# Nanobody mutations against a VapC family toxin

The target was a type II toxin-antitoxin system VapC family toxin from Thermomonosporaceae: MAKQGILLARTLVLDCEGLSKAALNDRIMQLHLMHAARRSTNVVVSAVTLTELLRGGPRDAAIHRVVKRMNVKDLTPELARHAGELLGTQGFTAEASIDAMVAATALAEPRPVVILTSDPKDLRALTEGAPGVSVTSI

The starting binder was this nanobody, numbered sequentially along its chain: QVQLVETGGGLVQPGGSLRLSCTASGFTFDDYIATWYRQAPGKQRELVAVILPDDGGTNYTDSVRGRFTISRDNTKNMVYLQMNSLKPEDTAVYYCNVLGLDSWGQGTQVTVSS

The two are predicted to dock like this:
Amino acid sequence: MAKQGILLARTLVLDCEGLSKAALNDRIMQLHLMHAARRSTNVVVSAVTLTELLRGGPRDAAIHRVVKRMNVKDLTPELARHAGELLGTQGFTAEASIDAMVAATALAEPRPVVILTSDPKDLRALTEGAPGVSVTSI
Amino acid sequence: QVQLVETGGGLVQPGGSLRLSCTASGFTFDDYIATWYRQAPGKQRELVAVILPDDGGTNYTDSVRGRFTISRDNTKNMVYLQMNSLKPEDTAVYYCNVLGLDSWGQGTQVTVSS
């Protein structure tokens, strides 16, 4: 059982900012990925996050490079329904749909799960009350 | 309840030294990546130093490499940042953190005045 308020992750979920930082070789993100590799932590990205970053041009190469070492999860109809339920339960509008899809993806992964984001407020609200799920600011 | 408390900050002249300490309650540092961050007024919080568990090593941002040393003492449940050859650019609030913790302590102010 994970300790309250602090987790040793089995799954590490990156949102758009996390994936972008990985592609830019950000030093903080490199440390998270190195630790994940040493501990065989599963690094997960929702397919929806790819739509936020990939544009079909030469800059995509860095994103493709880092994604090869990650587990990209499809947004299934089941996950989309769960994301919608999270929005409704927490009082969000469709403007938080991307965050809700990331949250639903994280909630479906083997726990403990750590979500890495530069803007944790909404993701914390969307995952509130879920045992073994933590949101860490990067 | 999990908490991190930073101490050891202060006012120092350029070229001086300080040692920051980070104490944890509610967990032990043994299995966690520990980090020091800093935030200068009007700037984003930035990584300063990292120490991996299990003798996995340390890493530093380029601006402090060779001047700062992160260390841990698992028997005292403490993480440290030894800061030597301080420059005015090092002026900031310093925070420690660990992977898997989604909150921050109050930090400790370091001021290097010329």
């Amino acid at each position: 059982m994970a300790k309250q308020g602090i987790l040793l992750a089995r799954t590490l979920v990156l949102d758009c900012e996390g994936l972008s930082k990985a592609a830019l070789n950000d030093r903080i993100m490199q440390l998270h990925l190195m630790h994940a590799a040493r501990r065989s932590t599963n690094v997960v990205v929702s397919a929806v996050t790819l739509t936020e970053l990939l544009r079909g041009g030469p800059r995509d190469a860095a994103i493709h490079r880092v994604v090869k070492r990650m587990n990209v999860k499809d947004l299934t109809p089941e996950l989309a329904r769960h994301a919608g339920e999270l929005l409704g339960t927490q009082g969000f509008t469709a403007e938080a749909s991307i965050d809700a899809m990331v949250a639903a993806t994280a909630l479906a992964e083997p726990r403990p799960v750590v979500i890495l984001t530069s803007d944790p407020k909404d993701l914390r609200a969307l995952t509130e009350g879920a045992p073994g799920v933590s949101v860490t600011s990067i | 309840q999990v908490q991190l408390v930073e101490t050891g900050g202060g006012l120092v002249q350029p070229g001086g030294s300080l040692r920051l300490s980070c104490t944890a309650s509610g967990f032990t540092f043994d299995d966690y990546i520990a980090t020091w961050y800093r935030q200068a007024p009007g700037k984003q919080r930035e990584l300063v130093a990292v120490i991996l568990p299990d003798d996995g090593g340390t890493n530093y941002t380029d601006s402090v490499r060779g001047r700062f040393t992160i260390s841990r003492d698992n028997t005292k449940n403490m993480v440290y940042l030894q800061m030597n050859s301080l420059k005015p650019e090092d002026t900031a609030v310093y925070y420690c953190n660990v992977l898997g913790l989604d909150s921050w302590g109050q930090g400790t102010q370091v001021t290097v005045s010329s």

All structures and effects described here are predictions from a structural model, not experimental measurements.

## Candidate 1: P53N+D102F

The P53N+D102F variant was predicted to bind less strongly than the parent sequence, meaning the best design so far, here the starting nanobody. Binder Pro53 in CDR2 had rested against target His35, and binder Asp102 in CDR3 had formed a salt bridge with target Arg124. Asparagine gave up proline's rigid ring, while phenylalanine removed the charge. The candidate could not be placed reliably on the target, and either mutation might have been responsible.

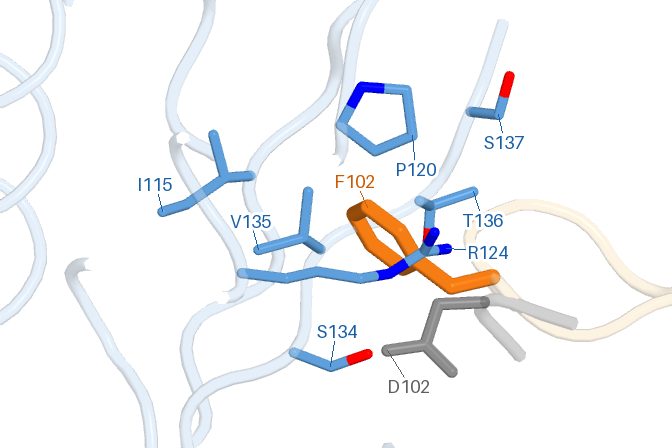
D102F overlaid on the parent's pose near target Arg124 and Ser134 to Ser137, with the old side chain gray, the new one orange and target residues blue. In every panel, a dashed line is a polar contact in that particular model; the text goes by what most predictions agree on, which may be fewer bonds.

## Candidate 2: D54M

One would expect the D54M variant to bind the target more weakly than the parent sequence. Binder Asp54 in CDR2 had only grazed target Arg38 and Arg39, yet with methionine no dependable binding arrangement emerged. Charges attract over a distance, so an acid beside two arginines may have mattered more than its slight contact suggested.

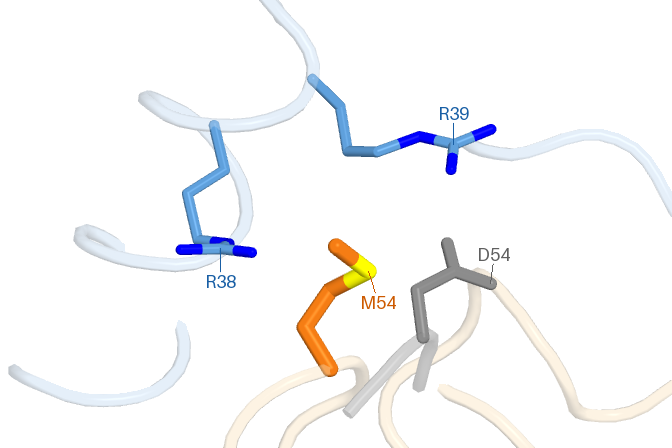
D54M beside target Arg38 and Arg39.

## Candidate 3: Y32I

Against the parent sequence, Y32I was predicted to leave binding about unchanged. Binder Tyr32 in CDR1 had covered Ile6 and Leu8 in the loop near the target's N-terminus. Isoleucine retained only the Ile6 contact, suggesting that a smaller hydrophobic side chain could suffice. With no clear gain, tyrosine stayed.

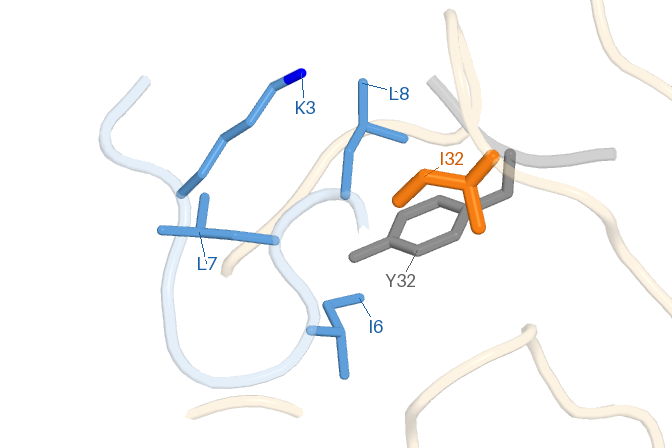
Y32I with target Lys3, Ile6, Leu7 and Leu8.

## Candidate 4: F27V

Carrying F27V, the binder was predicted to bind worse than the parent sequence. Binder Phe27 in CDR1 had also leaned on target Ile6, and the valine version had no well-defined position on the target. Valine is hydrophobic but short, so it may have failed to reach Ile6 or to support CDR1 as the ring had.

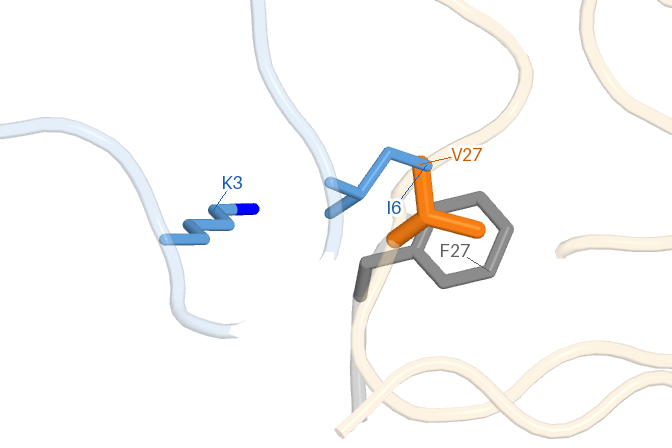
F27V overlaid on the parent's pose near target Lys3 and Ile6.

## Candidate 5: L101A

The L101A variant was expected to bind about as strongly as the parent sequence. Binder Leu101 in CDR3 had lain against target Ile6. Alanine still touched that residue, and binder Val2 joined the contact, perhaps making up for the missing bulk. The mutation was not carried forward.

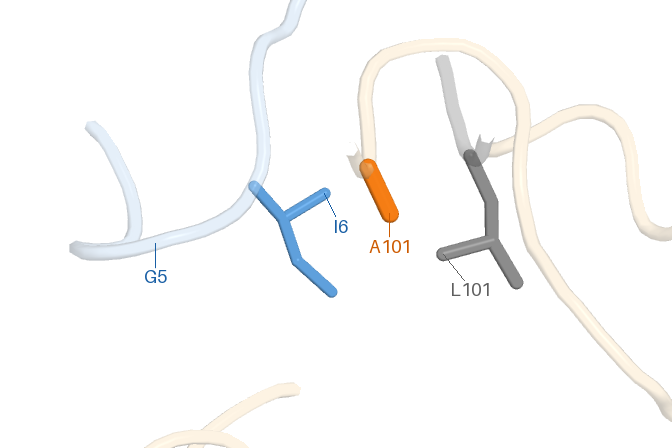
L101A beside target Gly5 and Ile6.

## Candidate 6: P53L+L101I

One would expect P53L+L101I to weaken binding relative to the parent sequence. The mutations affected the binder's contacts with target His35 and Ile6, respectively, and the resulting complex was uncertain. Both positions stayed nonpolar, which pointed toward shape or backbone flexibility, although this pair could not show which position was sensitive.

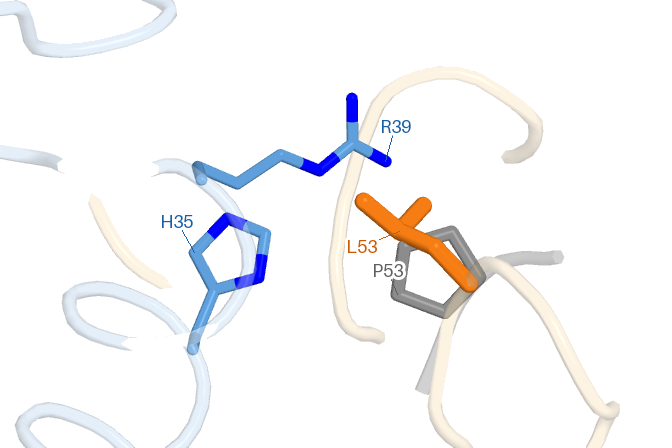
P53L overlaid on the parent's pose near target His35 and Arg39.

## Candidate 7: D54Q

Against the parent sequence, D54Q was predicted to give a poorer binder. Glutamine could still form hydrogen bonds, unlike the methionine tried earlier, but it too left the binder without a credible placement. Both replacements were neutral and longer than aspartate, consistent with a preference for a short acid facing target Arg38 and Arg39.

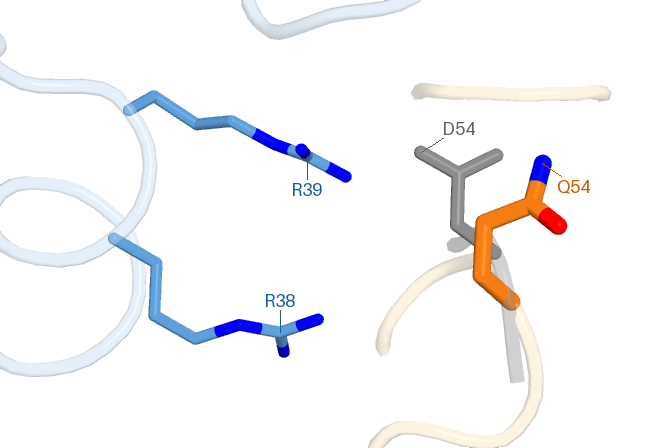
D54Q beside target Arg38 and Arg39.

## Candidate 8: D31S+L101D

Carrying D31S+L101D, the binder was expected to bind worse than the parent sequence. Binder Asp31 in CDR1 had contacted target Leu8, and binder Leu101 had contacted target Ile6; afterward, the pose was unresolved. Putting a charge against Ile6 could have been costly where nonpolar alanine was tolerated, but a contribution from D31S could not be excluded.

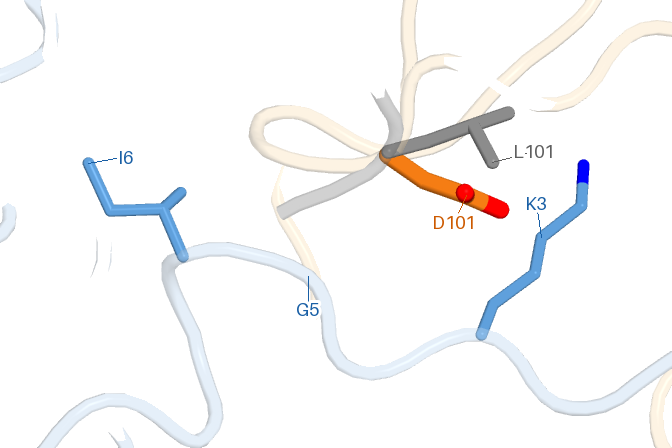
L101D with target Lys3, Gly5 and Ile6.

## Candidate 9: L52K+D102L

The L52K+D102L variant was predicted to bind less strongly than the parent sequence. Binder Leu52 in CDR2 had brushed target Met34 and Arg38, so lysine risked repulsion from that arginine. Leucine at binder position 102 could not form the salt bridge with target Arg124. No convincing complex was obtained, leaving the two explanations untested.

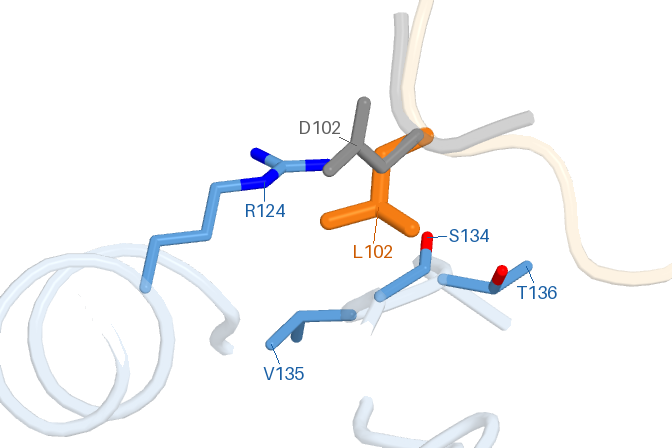
D102L overlaid on the parent's pose near target Arg124, Ser134, Val135 and Thr136.

## Candidate 10: P53T+L99Y

One would expect the P53T+L99Y variant to hold the target more weakly than the parent sequence did. Binder Leu99 in CDR3 had sat between target His32, on a helix, and Val114, on a strand. Tyrosine may have been too bulky there, while threonine removed the proline facing target His35. The new contacts could not be determined, nor the effects separated.

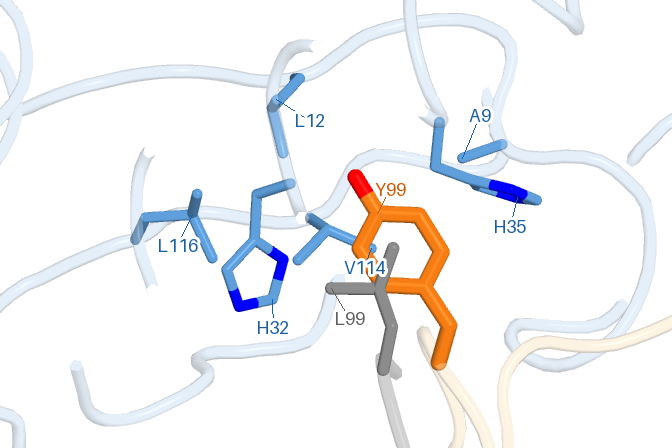
L99Y among target Ala9, Leu12, His32, His35, Val114 and Leu116.

## Candidate 11: F27M+G100T

Against the parent sequence, F27M+G100T was predicted to yield a poorer binder. Methionine replaced the binder ring that met target Ile6. Binder Gly100 in CDR3 had made a backbone-to-backbone hydrogen bond with target Leu7, a close approach that a branched threonine might have obstructed. The candidate's placement was unreliable, and either change could account for it.

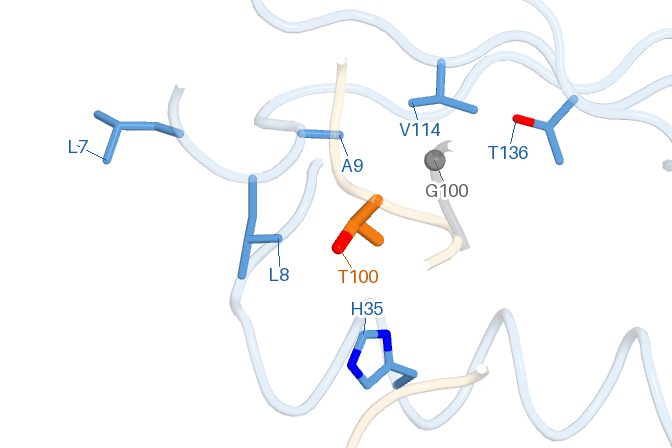
G100T near target Leu7, Leu8, Ala9, His35, Val114 and Thr136.

## Candidate 12: P53L

Carrying P53L alone, the binder was predicted to bind worse than the parent sequence, again without a settled pose. This mutation was therefore sufficient to explain the result of P53L+L101I. Every replacement of binder Pro53, polar or nonpolar, had accompanied a setback, suggesting that its ring both fitted target His35 and held CDR2 in shape.

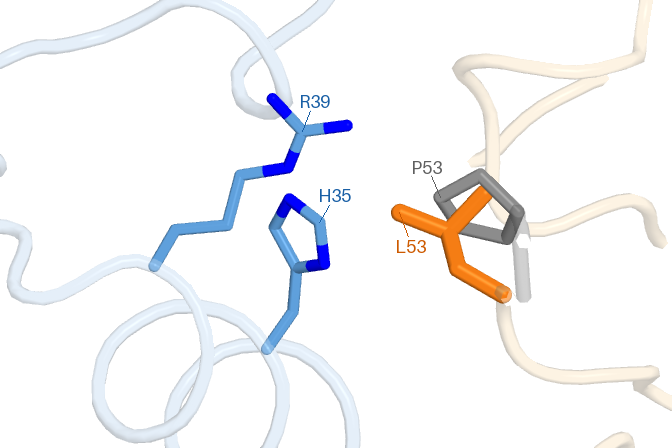
P53L beside target His35 and Arg39.

## Candidate 13: Y32F+G100A

The Y32F+G100A variant was expected to bind less strongly than the parent sequence. The binder lost a hydroxyl beside target Ile6 and Leu8 and gained a methyl group at the backbone contact with target Leu7. No trustworthy arrangement resulted. Since isoleucine had been tolerated at binder position 32, crowding at position 100 was the likelier cause, though G100A was never tested alone.

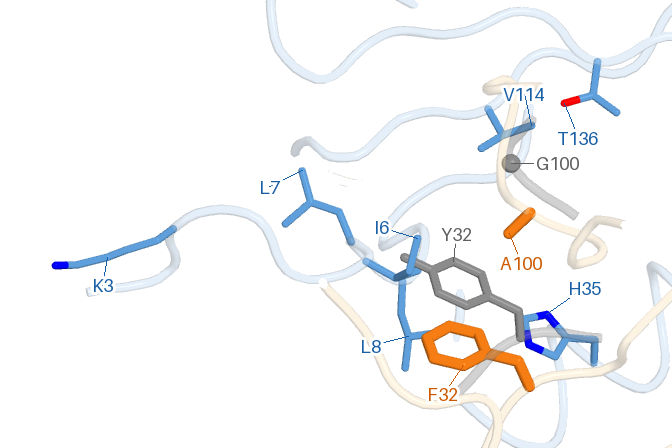
Y32F+G100A near target Ile6, Leu7, Leu8, His35 and Val114.

## Candidate 14: T58S

One would expect the T58S variant to bind the target far more tightly than the parent sequence. Binder Thr58 in CDR2 had made no consistent target contact, and serine only skimmed target Leu31. Meanwhile, binder Asp102 lost its salt bridge with target Arg124, which was evidently dispensable. These contacts did not explain so large a gain; removing a methyl group may have let CDR2 settle differently. T58S was carried forward into the new parent sequence.

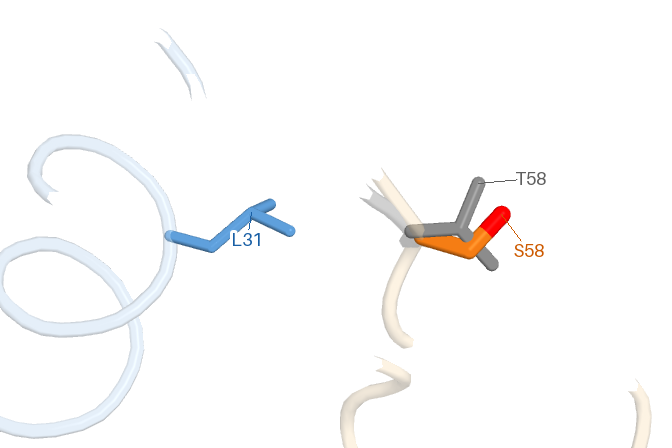
T58S near target Leu31, with the earlier binder overlaid on the variant's pose.

## Candidate 15: N59G+D102N

Against the parent sequence, now containing Ser58, N59G+D102N was predicted to give a better binder. Binder Asn59 in CDR2 had pressed against target Arg27 and Leu31, whereas glycine only lightly touched those residues and Ile28. Binder Asn102 kept aspartate's contact with target Ser134 and added a hydrogen bond to the backbone of target Val133. An amide can donate such a bond, which a charged aspartate cannot.

Elsewhere, the backbone of binder Ser58 gained a hydrogen bond to target Arg27, binder Tyr32 bonded to the target's Ile6 backbone, and binder Leu99 regained contact with target His32. Binder Arg65 no longer lay near the like-charged target Arg27, although the bond between binder Gly100 and target Leu7 disappeared. Neither mutation could be credited alone, and both entered the parent sequence.

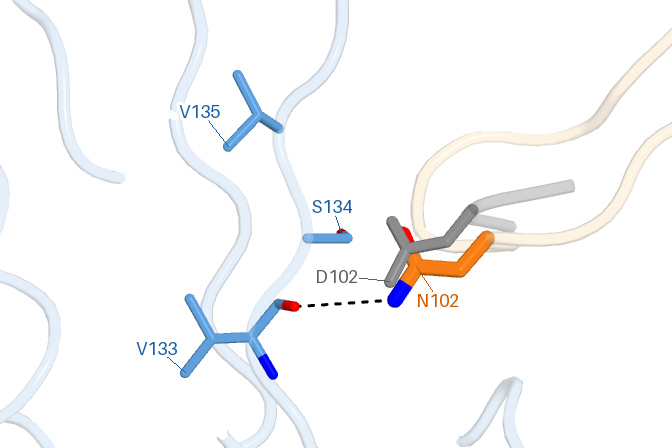
D102N beside target Val133, Ser134 and Val135.

## Candidate 16: V50Y

Carrying V50Y, the binder was predicted to bind far worse than the parent sequence. Binder Val50 in CDR2 had by now nestled against target Ile28. Tyrosine met target Leu31 instead, and the pose shifted.

Binder Tyr37 and Leu99 gained contacts with target Ile28 and Leu31, respectively, and the backbone of binder Pro53 bonded to target Arg38. However, binder Ile33 lost target His32, framework Tyr37 lost its hydrogen bond to the target's Ser137 backbone, and framework Leu47 lost target Ile138. The large ring seemingly forced a less suitable fit, and valine stayed.

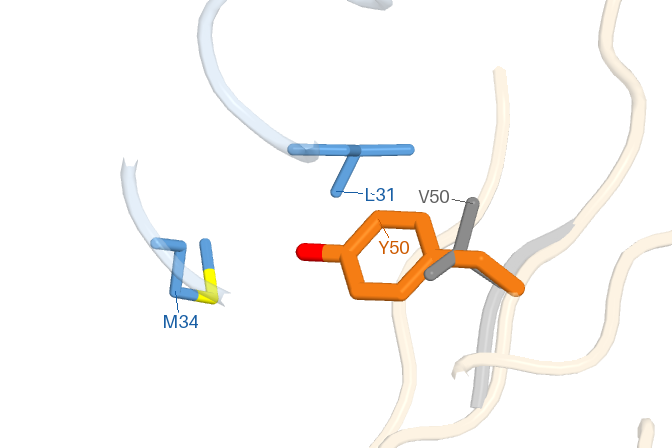
V50Y near target Leu31 and Met34, with the earlier binder overlaid on the variant's pose.

## Candidate 17: D31N+I33K

The D31N+I33K variant was predicted to bind far less strongly than the parent sequence. In CDR1, the backbone of binder Asp31 had hydrogen-bonded to target His35, while binder Ile33 had packed against target His32 and His35. The candidate had no reliable pose. Asparagine could in principle preserve a backbone bond, so burying a charged lysine was the more plausible problem, though it was not isolated.

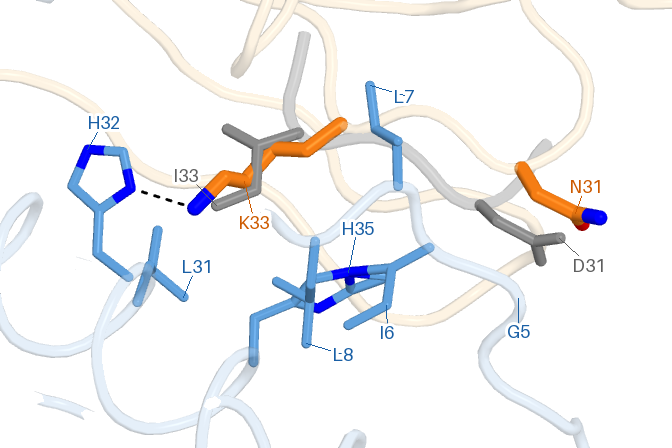
D31N+I33K near target Ile6, Leu8, Leu31, His32 and His35.

## Candidate 18: D31P+L99V

One would expect the D31P+L99V variant to bind the target more tightly than the parent sequence. Binder Pro31 kept the backbone hydrogen bond to target His35, added another to target Arg39, and rested on target Leu8. Binder Val99 retained target Val114 but gave up leucine's contacts with target His32 and Thr136. Proline may have stiffened CDR1, and valine may have eased a tight space. Their shares were unknown, and both were kept.

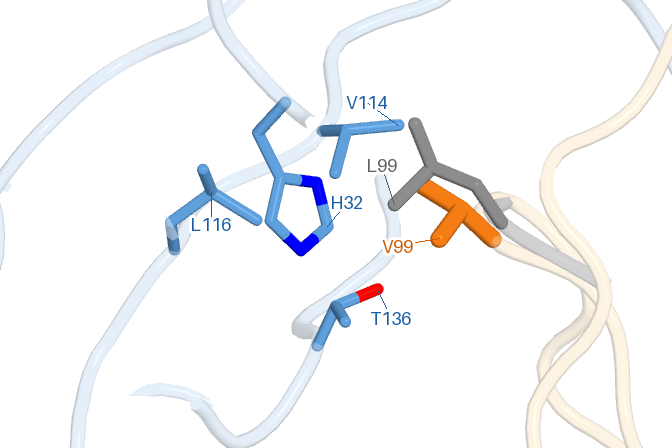
L99V with target His32, Val114, Leu116 and Thr136.

## The final design

The best design overall carried D31P+T58S+N59G+L99V+D102N. It was predicted to bind far better than the starting nanobody, with a confidently modelled interface.

Its sequence was: QVQLVETGGGLVQPGGSLRLSCTASGFTFDPYIATWYRQAPGKQRELVAVILPDDGGSGYTDSVRGRFTISRDNTKNMVYLQMNSLKPEDTAVYYCNVVGLNSWGQGTQVTVSS

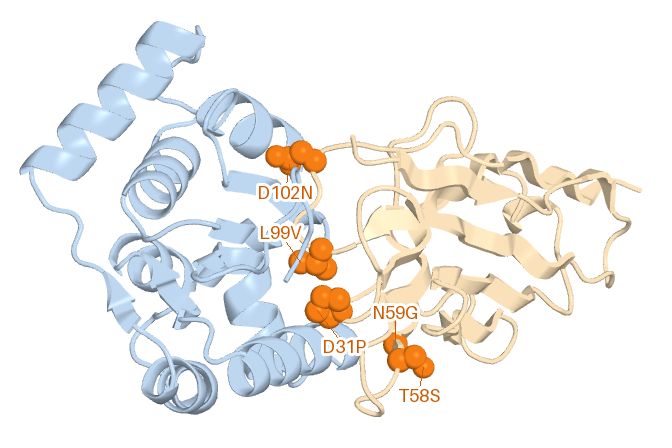
The whole final complex, with the target pale blue, the binder pale orange and side chains that differ from the start as orange spheres.

## What this target wants from a binder

The predictions favored hydrophobic cover for target Ile6 and Leu8, supplied by binder Phe27, Pro31, Tyr32 and Leu101. Positions 32 and 101 each tolerated a smaller nonpolar residue, whereas position 27 seemed to need its ring.

Along the target helix from Arg27 to Arg39, they favored nonpolar side chains of modest size: binder Val50 on Ile28, Leu52 on Leu31 and Met34, Ile33 on His32 and His35, and rigid Pro53 on His35. Small residues suited binder positions 58 and 59 near target Arg27. A short acid suited position 54, where aspartate ultimately formed a salt bridge with target Arg38.

On the target's strands, the favored design placed binder Val99 against Val114 and used Asn102 and Tyr37 to hydrogen-bond to the backbones of Val133 and Ser137. Binder Leu47 bridged target Ile28 and Ile138.

The single mutations argued against a bulky ring at binder position 50, a short side chain at 27, and the loss of Pro53 or Asp54. With less certainty, the paired mutations disfavored lysine at 33 or 52, an acid at 101, a large ring at 99, any side chain at 100, and large hydrophobic residues at 102.